Mutating a minibinder against a DUF3168 domain-containing protein

The target is a DUF3168 domain-containing protein from Gammaproteobacteria.

Target sequence: MPPLFAICAANAGVTALLGDGPTRLYPFGDAPENVAKPYAVFQVLNGVPENYLDDPPDVDAWNIQIDIYATTGNSAEAVQKALRRALEGVCHITRLGRTGTEPSTQLKTTSLDISWYHPT

Starting binder: DSDEEFLSLASDVYMAIDEMYYEKKKKGKVSKSSYRKAKRLIRAFKKFVDGEVVEKLEKLLEEAVNDLEILEKLYKVLRKVVRARLSQ

Here is the predicted structure of the unmutated complex.
């Protein structure tokens, strides 16, 4: 399991928004039916982003997209900020997504991408 | 990295406890397979934390099978263990 869950579930800013047992952060496809809002899902992305052309890093890496679903844009943005604050000291934030609306559910959405590098 | 390995294991433990929580809420009981998975993961903490802490987590896990209020105590202890590691 990627290390992000324990970090988020131990963070007071995150648990104030997503719950403090259980915390509404789920692997992709695993969010319960009728889950309370806001909630987030995460998935490991295939491949390692390469920022340099000389050599790829000789590391194992977790590259993770976190998608946030909320009833309002302010709630979605609050969760994004809380997750960023919880994670920025322990991993690299590689992308902050914009707030949008999921067409099928009309939920407000945003996202962030993170990565861990594990040098050999 | 032992911190990354610890946090990955702790994430597995949280998810296994969540599985027990949702089973108890949905079905009224915790399956033996979910309990055994959570116990195995908690016992793996011996690599990282004092055996006394692991024994406390195991005792709470056993009691939590029949009582969701004990599960809340289990979450609180786990959160304390993770926070202590993150502050080192």
């Amino acid at each position: 399991m990627p290390p992000l869950f324990a970090i988020c579930a131990a963070n007071a800013g995150v648990t104030a928004l997503l719950g403090d047992g259980p915390t509404r952060l789920y692997p992709f496809g695993d969010a319960p039916e009728n889950v309370a809002k806001p909630y987030a899902v995460f998935q490991v992305l295939n491949g390692v982003p390469e920022n340099y052309l000389d050599d790829p890093p000789d590391v194992d890496a977790w590259n993770i997209q976190i998608d946030i679903y909320a009833t309002t844009g302010n709630s979605a943005e609050a969760v994004q900020k809380a997750l960023r604050r919880a994670l920025e000291g322990v991993c690299h934030i590689t992308r902050l997504g914009r707030t949008g609306t999921e067409p099928s559910t009309q939920l407000k959405t945003t996202s962030l991408d993170i990565s861990w590098y594990h040098p050999t | 990295d032992s911190d990354e390995e610890f946090l990955s294991l702790a994430s597995d433990v949280y998810m296994a406890i969540d599985e027990m929580y949702y089973e108890k809420k949905k079905k009224g009981k915790v399956s033996k397979s979910s309990y055994r998975k959570a116990k195995r993961l908690i016992r793996a903490f011996k690599k990282f934390v004092d055996g006394e802490v692991v024994e406390k987590l195991e005792k709470l896990l056993e009691e939590a099978v029949n009582d969701l209020e004990i599960l809340e105590k289990l979450y609180k202890v786990l959160r304390k263990v993770v926070r202590a590691r993150l502050s080192q």

All structures here are computer models, and every effect on binding is an estimate that no experiment has checked.

The first round is p.Asp18Gln, in the binder's first helix, where Asp18 only grazes the target's Phe5, Pro22 and Thr23. The mutation is predicted to be very harmful, and the variant has no reliable placement on the target. Such light contacts explain little, though Asp's short reach or negative charge may matter.

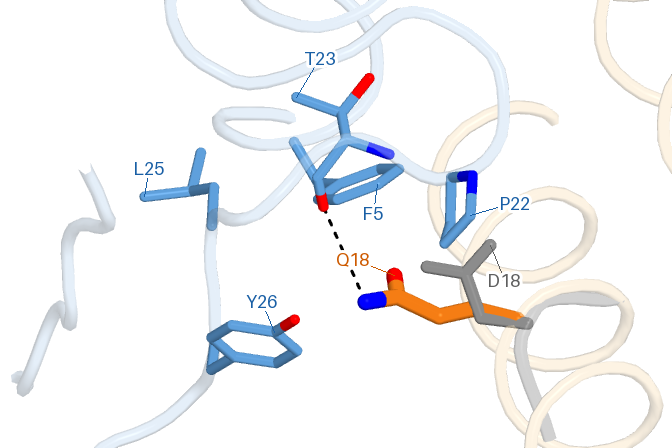
p.Asp18Gln near Phe5, Pro22 and Thr23, with the old side chain in gray, the new one in orange and target residues in blue. Here and below, any dashes link polar atoms that lie close in one sampled model; a bond that most other predictions lack is treated as absent in the text.

Next comes p.Asp12Gly, at a first-helix residue that hydrogen bonds to the backbone of target Met1. The predicted harm is large, and no convincing complex forms. Glycine has no side chain to reach Met1, and its flexibility may also loosen the helix.

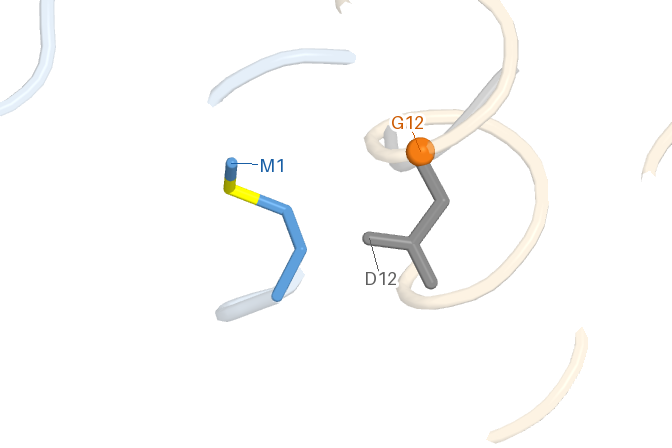
p.Asp12Gly overlaid on the earlier pose, beside target Met1.

Further back along that helix, p.Leu7Ala shortens a side chain that rests against target Pro3 and Ile7. This is predicted to be severely harmful, leaving the binding mode uncertain. Alanine's methyl group is probably too small to cover this hydrophobic patch.

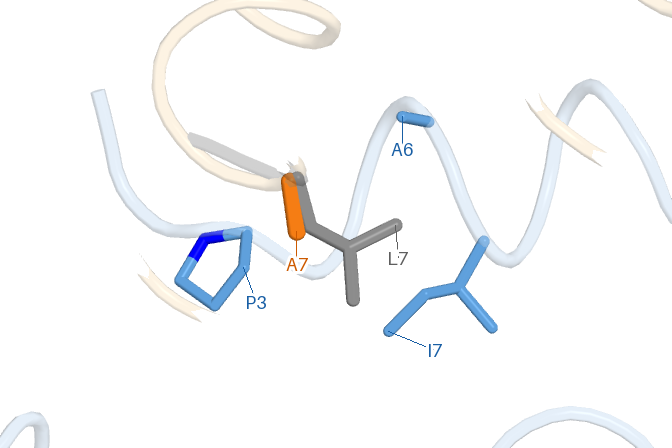
p.Leu7Ala overlaid on the earlier pose, with target Pro3, Ala6 and Ile7.

With p.Tyr22Phe, the first helix loses just a hydroxyl. Binder Tyr22 lies against target Pro22, Tyr26 and Pro32, and hydrogen bonds to Tyr26. The change comes out as strongly harmful in the prediction, with no dependable pose. Since the ring is retained, the hydroxyl's bond is the likely missing piece.

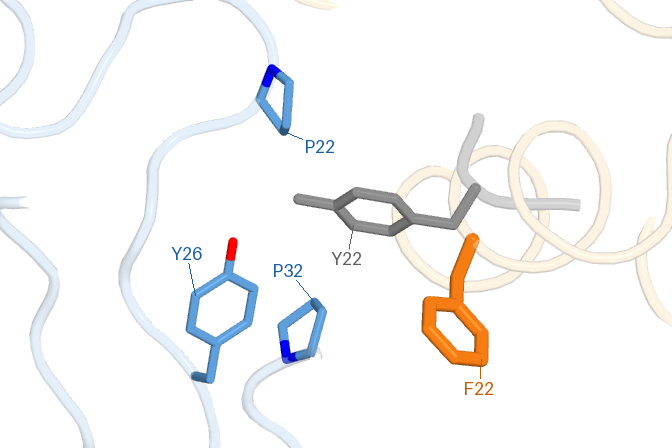
p.Tyr22Phe among target Pro22, Tyr26 and Pro32.

Its neighbor Tyr21, which leans on target Pro22, is replaced in p.Tyr21Arg. Predicted to be very harmful, the variant finds no clear seat on the target. Aromatic faces pair well with proline rings, and a flexible, charged arginine is probably a poor substitute.

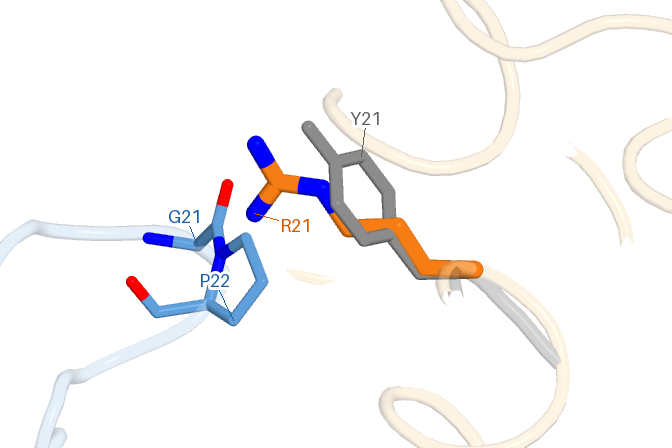
p.Tyr21Arg overlaid on the earlier pose, next to target Gly21 and Pro22.

In the binder's fourth helix, p.Tyr75Glu replaces a ring that covers target Gly21 and Pro22. The models predict great harm. The binder adopts a different pose, in which Glu75 makes no lasting contact with the target. That loop seems to favor a broad, flat partner over a carboxylate.

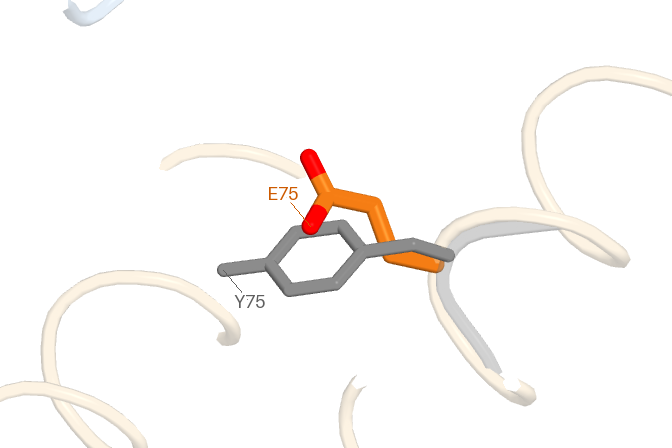
p.Tyr75Glu with the old binder overlaid on the new pose and no target residue close enough to draw.

The mutation p.Arg83Glu reverses a charge in the same helix. Arg83 lies against target Ala10 and hydrogen bonds to its backbone. This is expected to be highly harmful, and the complex cannot be placed with confidence. Arginine can donate a hydrogen bond to a backbone carbonyl, which a charged glutamate cannot, and that may be the cause.

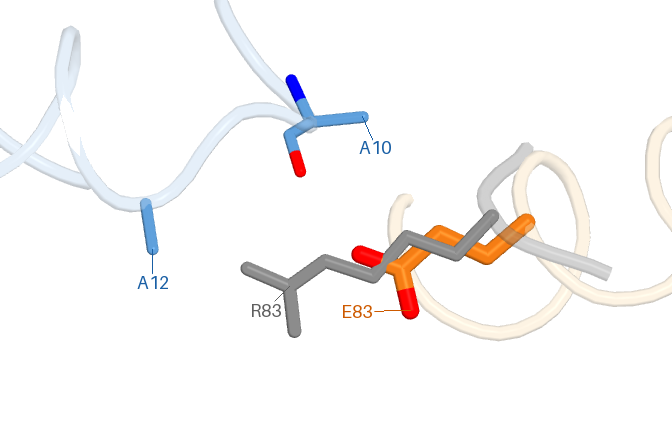
p.Arg83Glu overlaid on the earlier pose, near target Ala10 and Ala12.

One position earlier, p.Val82Ile adds a carbon to a side chain nestled against target Ala6 and Ala10. The predicted effect is very harmful. Ile82 touches only Ala10, and although binder Arg79 gains contacts with target Ala9 and Thr15, binder Ser8 and Ser11 lose theirs with Met1, and Ser11 its bond to Pro2. The extra bulk may nudge the binder out of register.

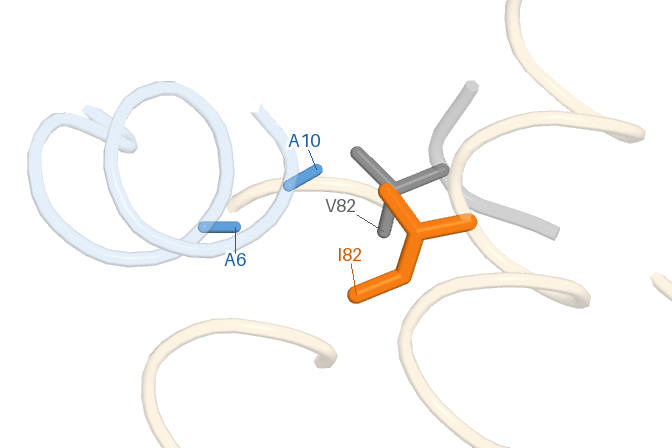
p.Val82Ile against target Ala6 and Ala10.

Binder Asp12, with its bond to the Met1 backbone, is revisited in p.Asp12Glu. Lengthening it is predicted to be very harmful too, and yields no trustworthy pose. The charge is preserved here, so together with the glycine result this suggests that the side chain's exact reach matters. The working design is still the starting sequence.

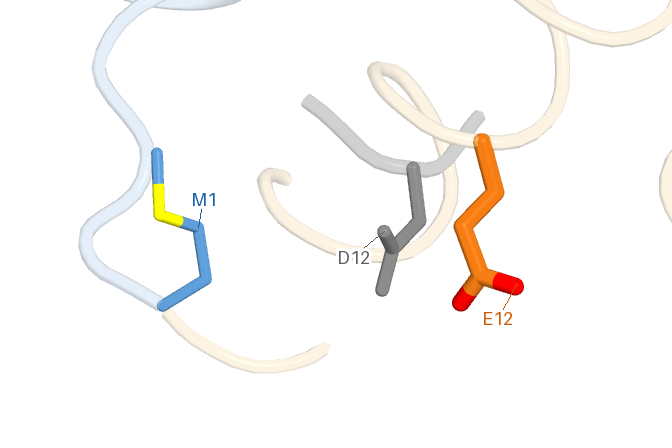
p.Asp12Glu beside target Met1.

Near the start of the first helix, p.Glu4Tyr replaces a residue that touches and hydrogen bonds to target His118. This mutation is predicted to be helpful, and it joins the working design. Tyr4 lies against target Pro3, Trp116 and His118 and hydrogen bonds to Trp62, while binder Ser11 gives up its bond to Pro2 and Tyr22 its contact with Pro32. A ring with a polar tip probably suits this aromatic corner better than glutamate does.

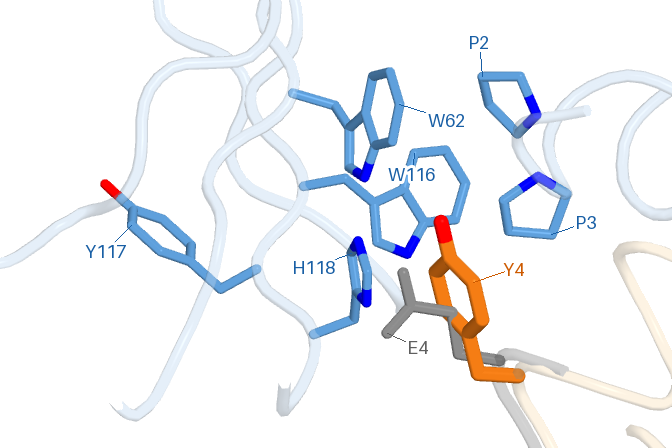
p.Glu4Tyr among target Pro3, Trp62, Trp116 and His118.

On that background comes p.Arg85Val, at a fourth-helix position with no persistent target contact. The prediction is that it is harmful, though more mildly than the earlier setbacks. Val85 also stays clear of the target. Binder Tyr22 regains Pro32, but Tyr4 loses its bond to Trp62, Ser11 its contact with Met1, and Met15 its contact with Pro27. The effect looks indirect, perhaps because valine is a poor helix former.

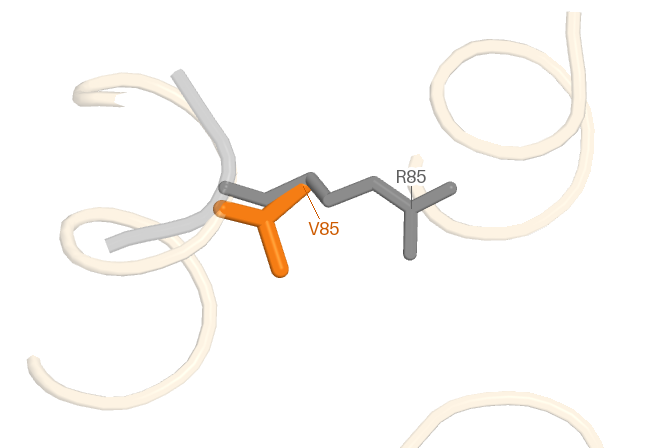
p.Arg85Val, with no target residue near enough to show.

The following round tries p.Asp18Gln with Tyr4 in place, where binder Asp18 now rests on target Pro22. Once more it is predicted to be very harmful. Gln18 contacts target Tyr26 instead, and despite some gains elsewhere, binder Tyr4 loses its bond to Trp62, Leu7 leaves Ile7 and Ser11 leaves Met1. The longer, neutral side chain may unsettle the fit along the whole helix.

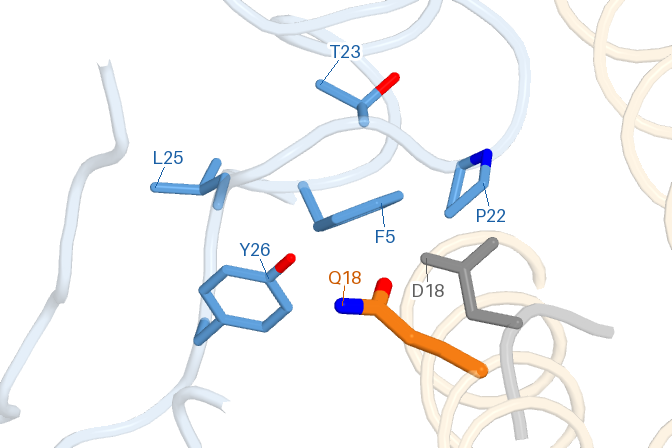
p.Asp18Gln near target Pro22, Thr23 and Tyr26.

In p.Ser11Ala, a first-helix hydroxyl is removed. Ser11 tucks against target Met1 and Phe5 and hydrogen bonds to the backbone of Pro3 and Ala6. Serious harm is predicted, with no well-defined complex. Alanine is similar in size, so the likely cost is leaving those backbone groups without a polar partner.

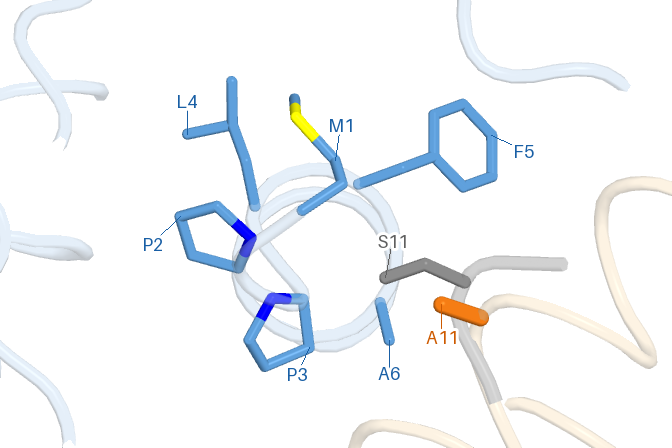
p.Ser11Ala beside the target stretch from Met1 to Ala6.

Back in the fourth helix, p.Arg79Ile changes a residue that lies against target Ala10 in the working design. It is predicted to be strongly harmful, and the models settle on no reliable arrangement. Isoleucine is shorter, branched and uncharged, so it may fail to reach toward target Asp20, whose backbone Arg79 bonded in the starting model.

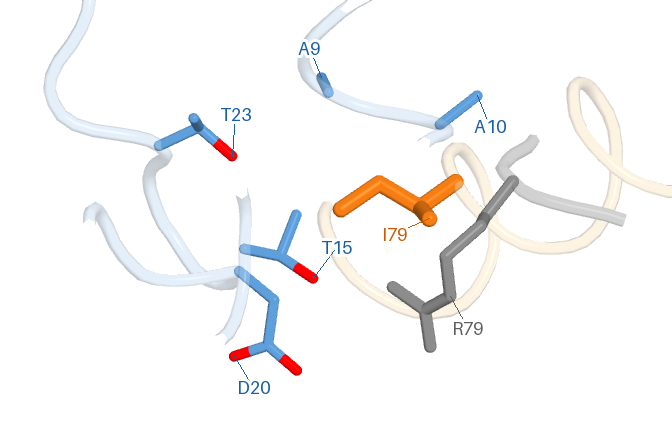
p.Arg79Ile near target Ala9, Ala10 and Asp20.

The mutation p.Tyr14Phe takes the hydroxyl off a first-helix ring that sits on target Phe5, Ala6 and Ala9. The change is predicted to be helpful and is carried forward alongside Tyr4. Phe14 keeps the same partners, while binder Asp12 gains contact with Met1, and Arg79 with Ala9 and Asp20. Unlike Tyr22, Tyr14 showed no hydrogen bond to the target, so its hydroxyl was probably a burden on this nonpolar surface.

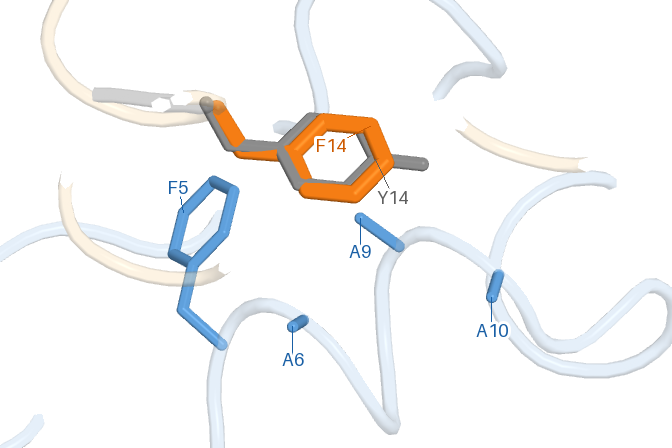
p.Tyr14Phe against target Phe5, Ala6, Ala9 and Ala10.

Then p.Lys73Glu flips the charge of a fourth-helix residue that has no regular contact with the target. This is predicted to be harmless but brings no clear gain, so Lys73 stays. Glu73 makes no stable contact either, and binder Arg79 loses its touch on Asp20. The position probably lies too far from the interface for its charge to matter much.

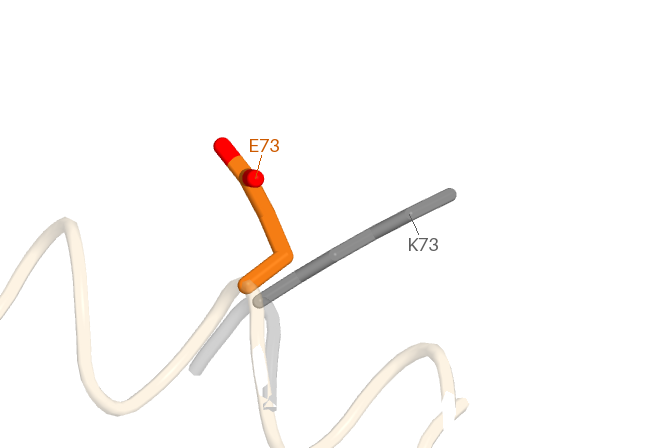
p.Lys73Glu, with no target residue close enough to appear.

The best design overall is p.Glu4Tyr/p.Tyr14Phe. It is predicted to bind far better than the starting binder, and its interface is modeled with confidence.

Final binder: DSDYEFLSLASDVFMAIDEMYYEKKKKGKVSKSSYRKAKRLIRAFKKFVDGEVVEKLEKLLEEAVNDLEILEKLYKVLRKVVRARLSQ

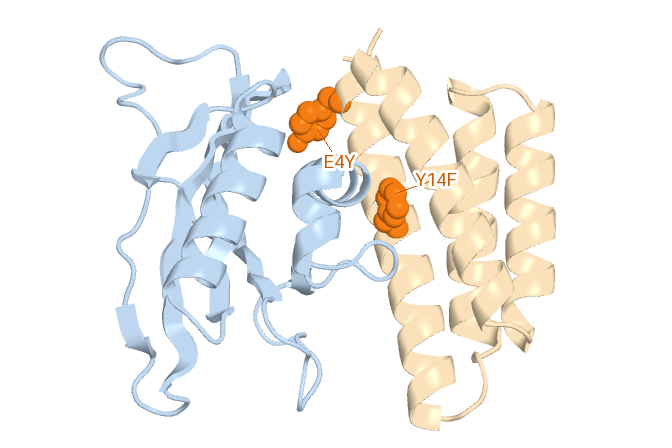
The whole final complex, with the target in pale blue, the binder in pale orange and the side chains of p.Glu4Tyr/p.Tyr14Phe as orange spheres.

For this target, the predictions favor a binder whose first and fourth helices cover its N-terminal helix and the loop around Pro22. On the binder, they favor Tyr4 by the target's tryptophans, a hydrophobe of leucine's size at 7, and a plain phenyl ring at 14. Rings at binder positions 21, 22 and 75 suit the Pro22 loop, with Tyr22 keeping its hydroxyl for target Tyr26. Binder Met15 also covers target Met1, Phe5, Pro27 and Phe42, though it was never varied.

The favored polar residues meet mainly the target's backbone: a small hydroxyl at binder position 11, short aspartates at 12 and 18, and long arginines at 79 and 83. The models argue against lengthening those aspartates, enlarging Val82, trading the rings at 21 and 75 for charged side chains, or removing a hydroxyl that has a bonding partner. Even away from the interface they call for care, since a charge swap at 73 is tolerated while valine at 85 is not.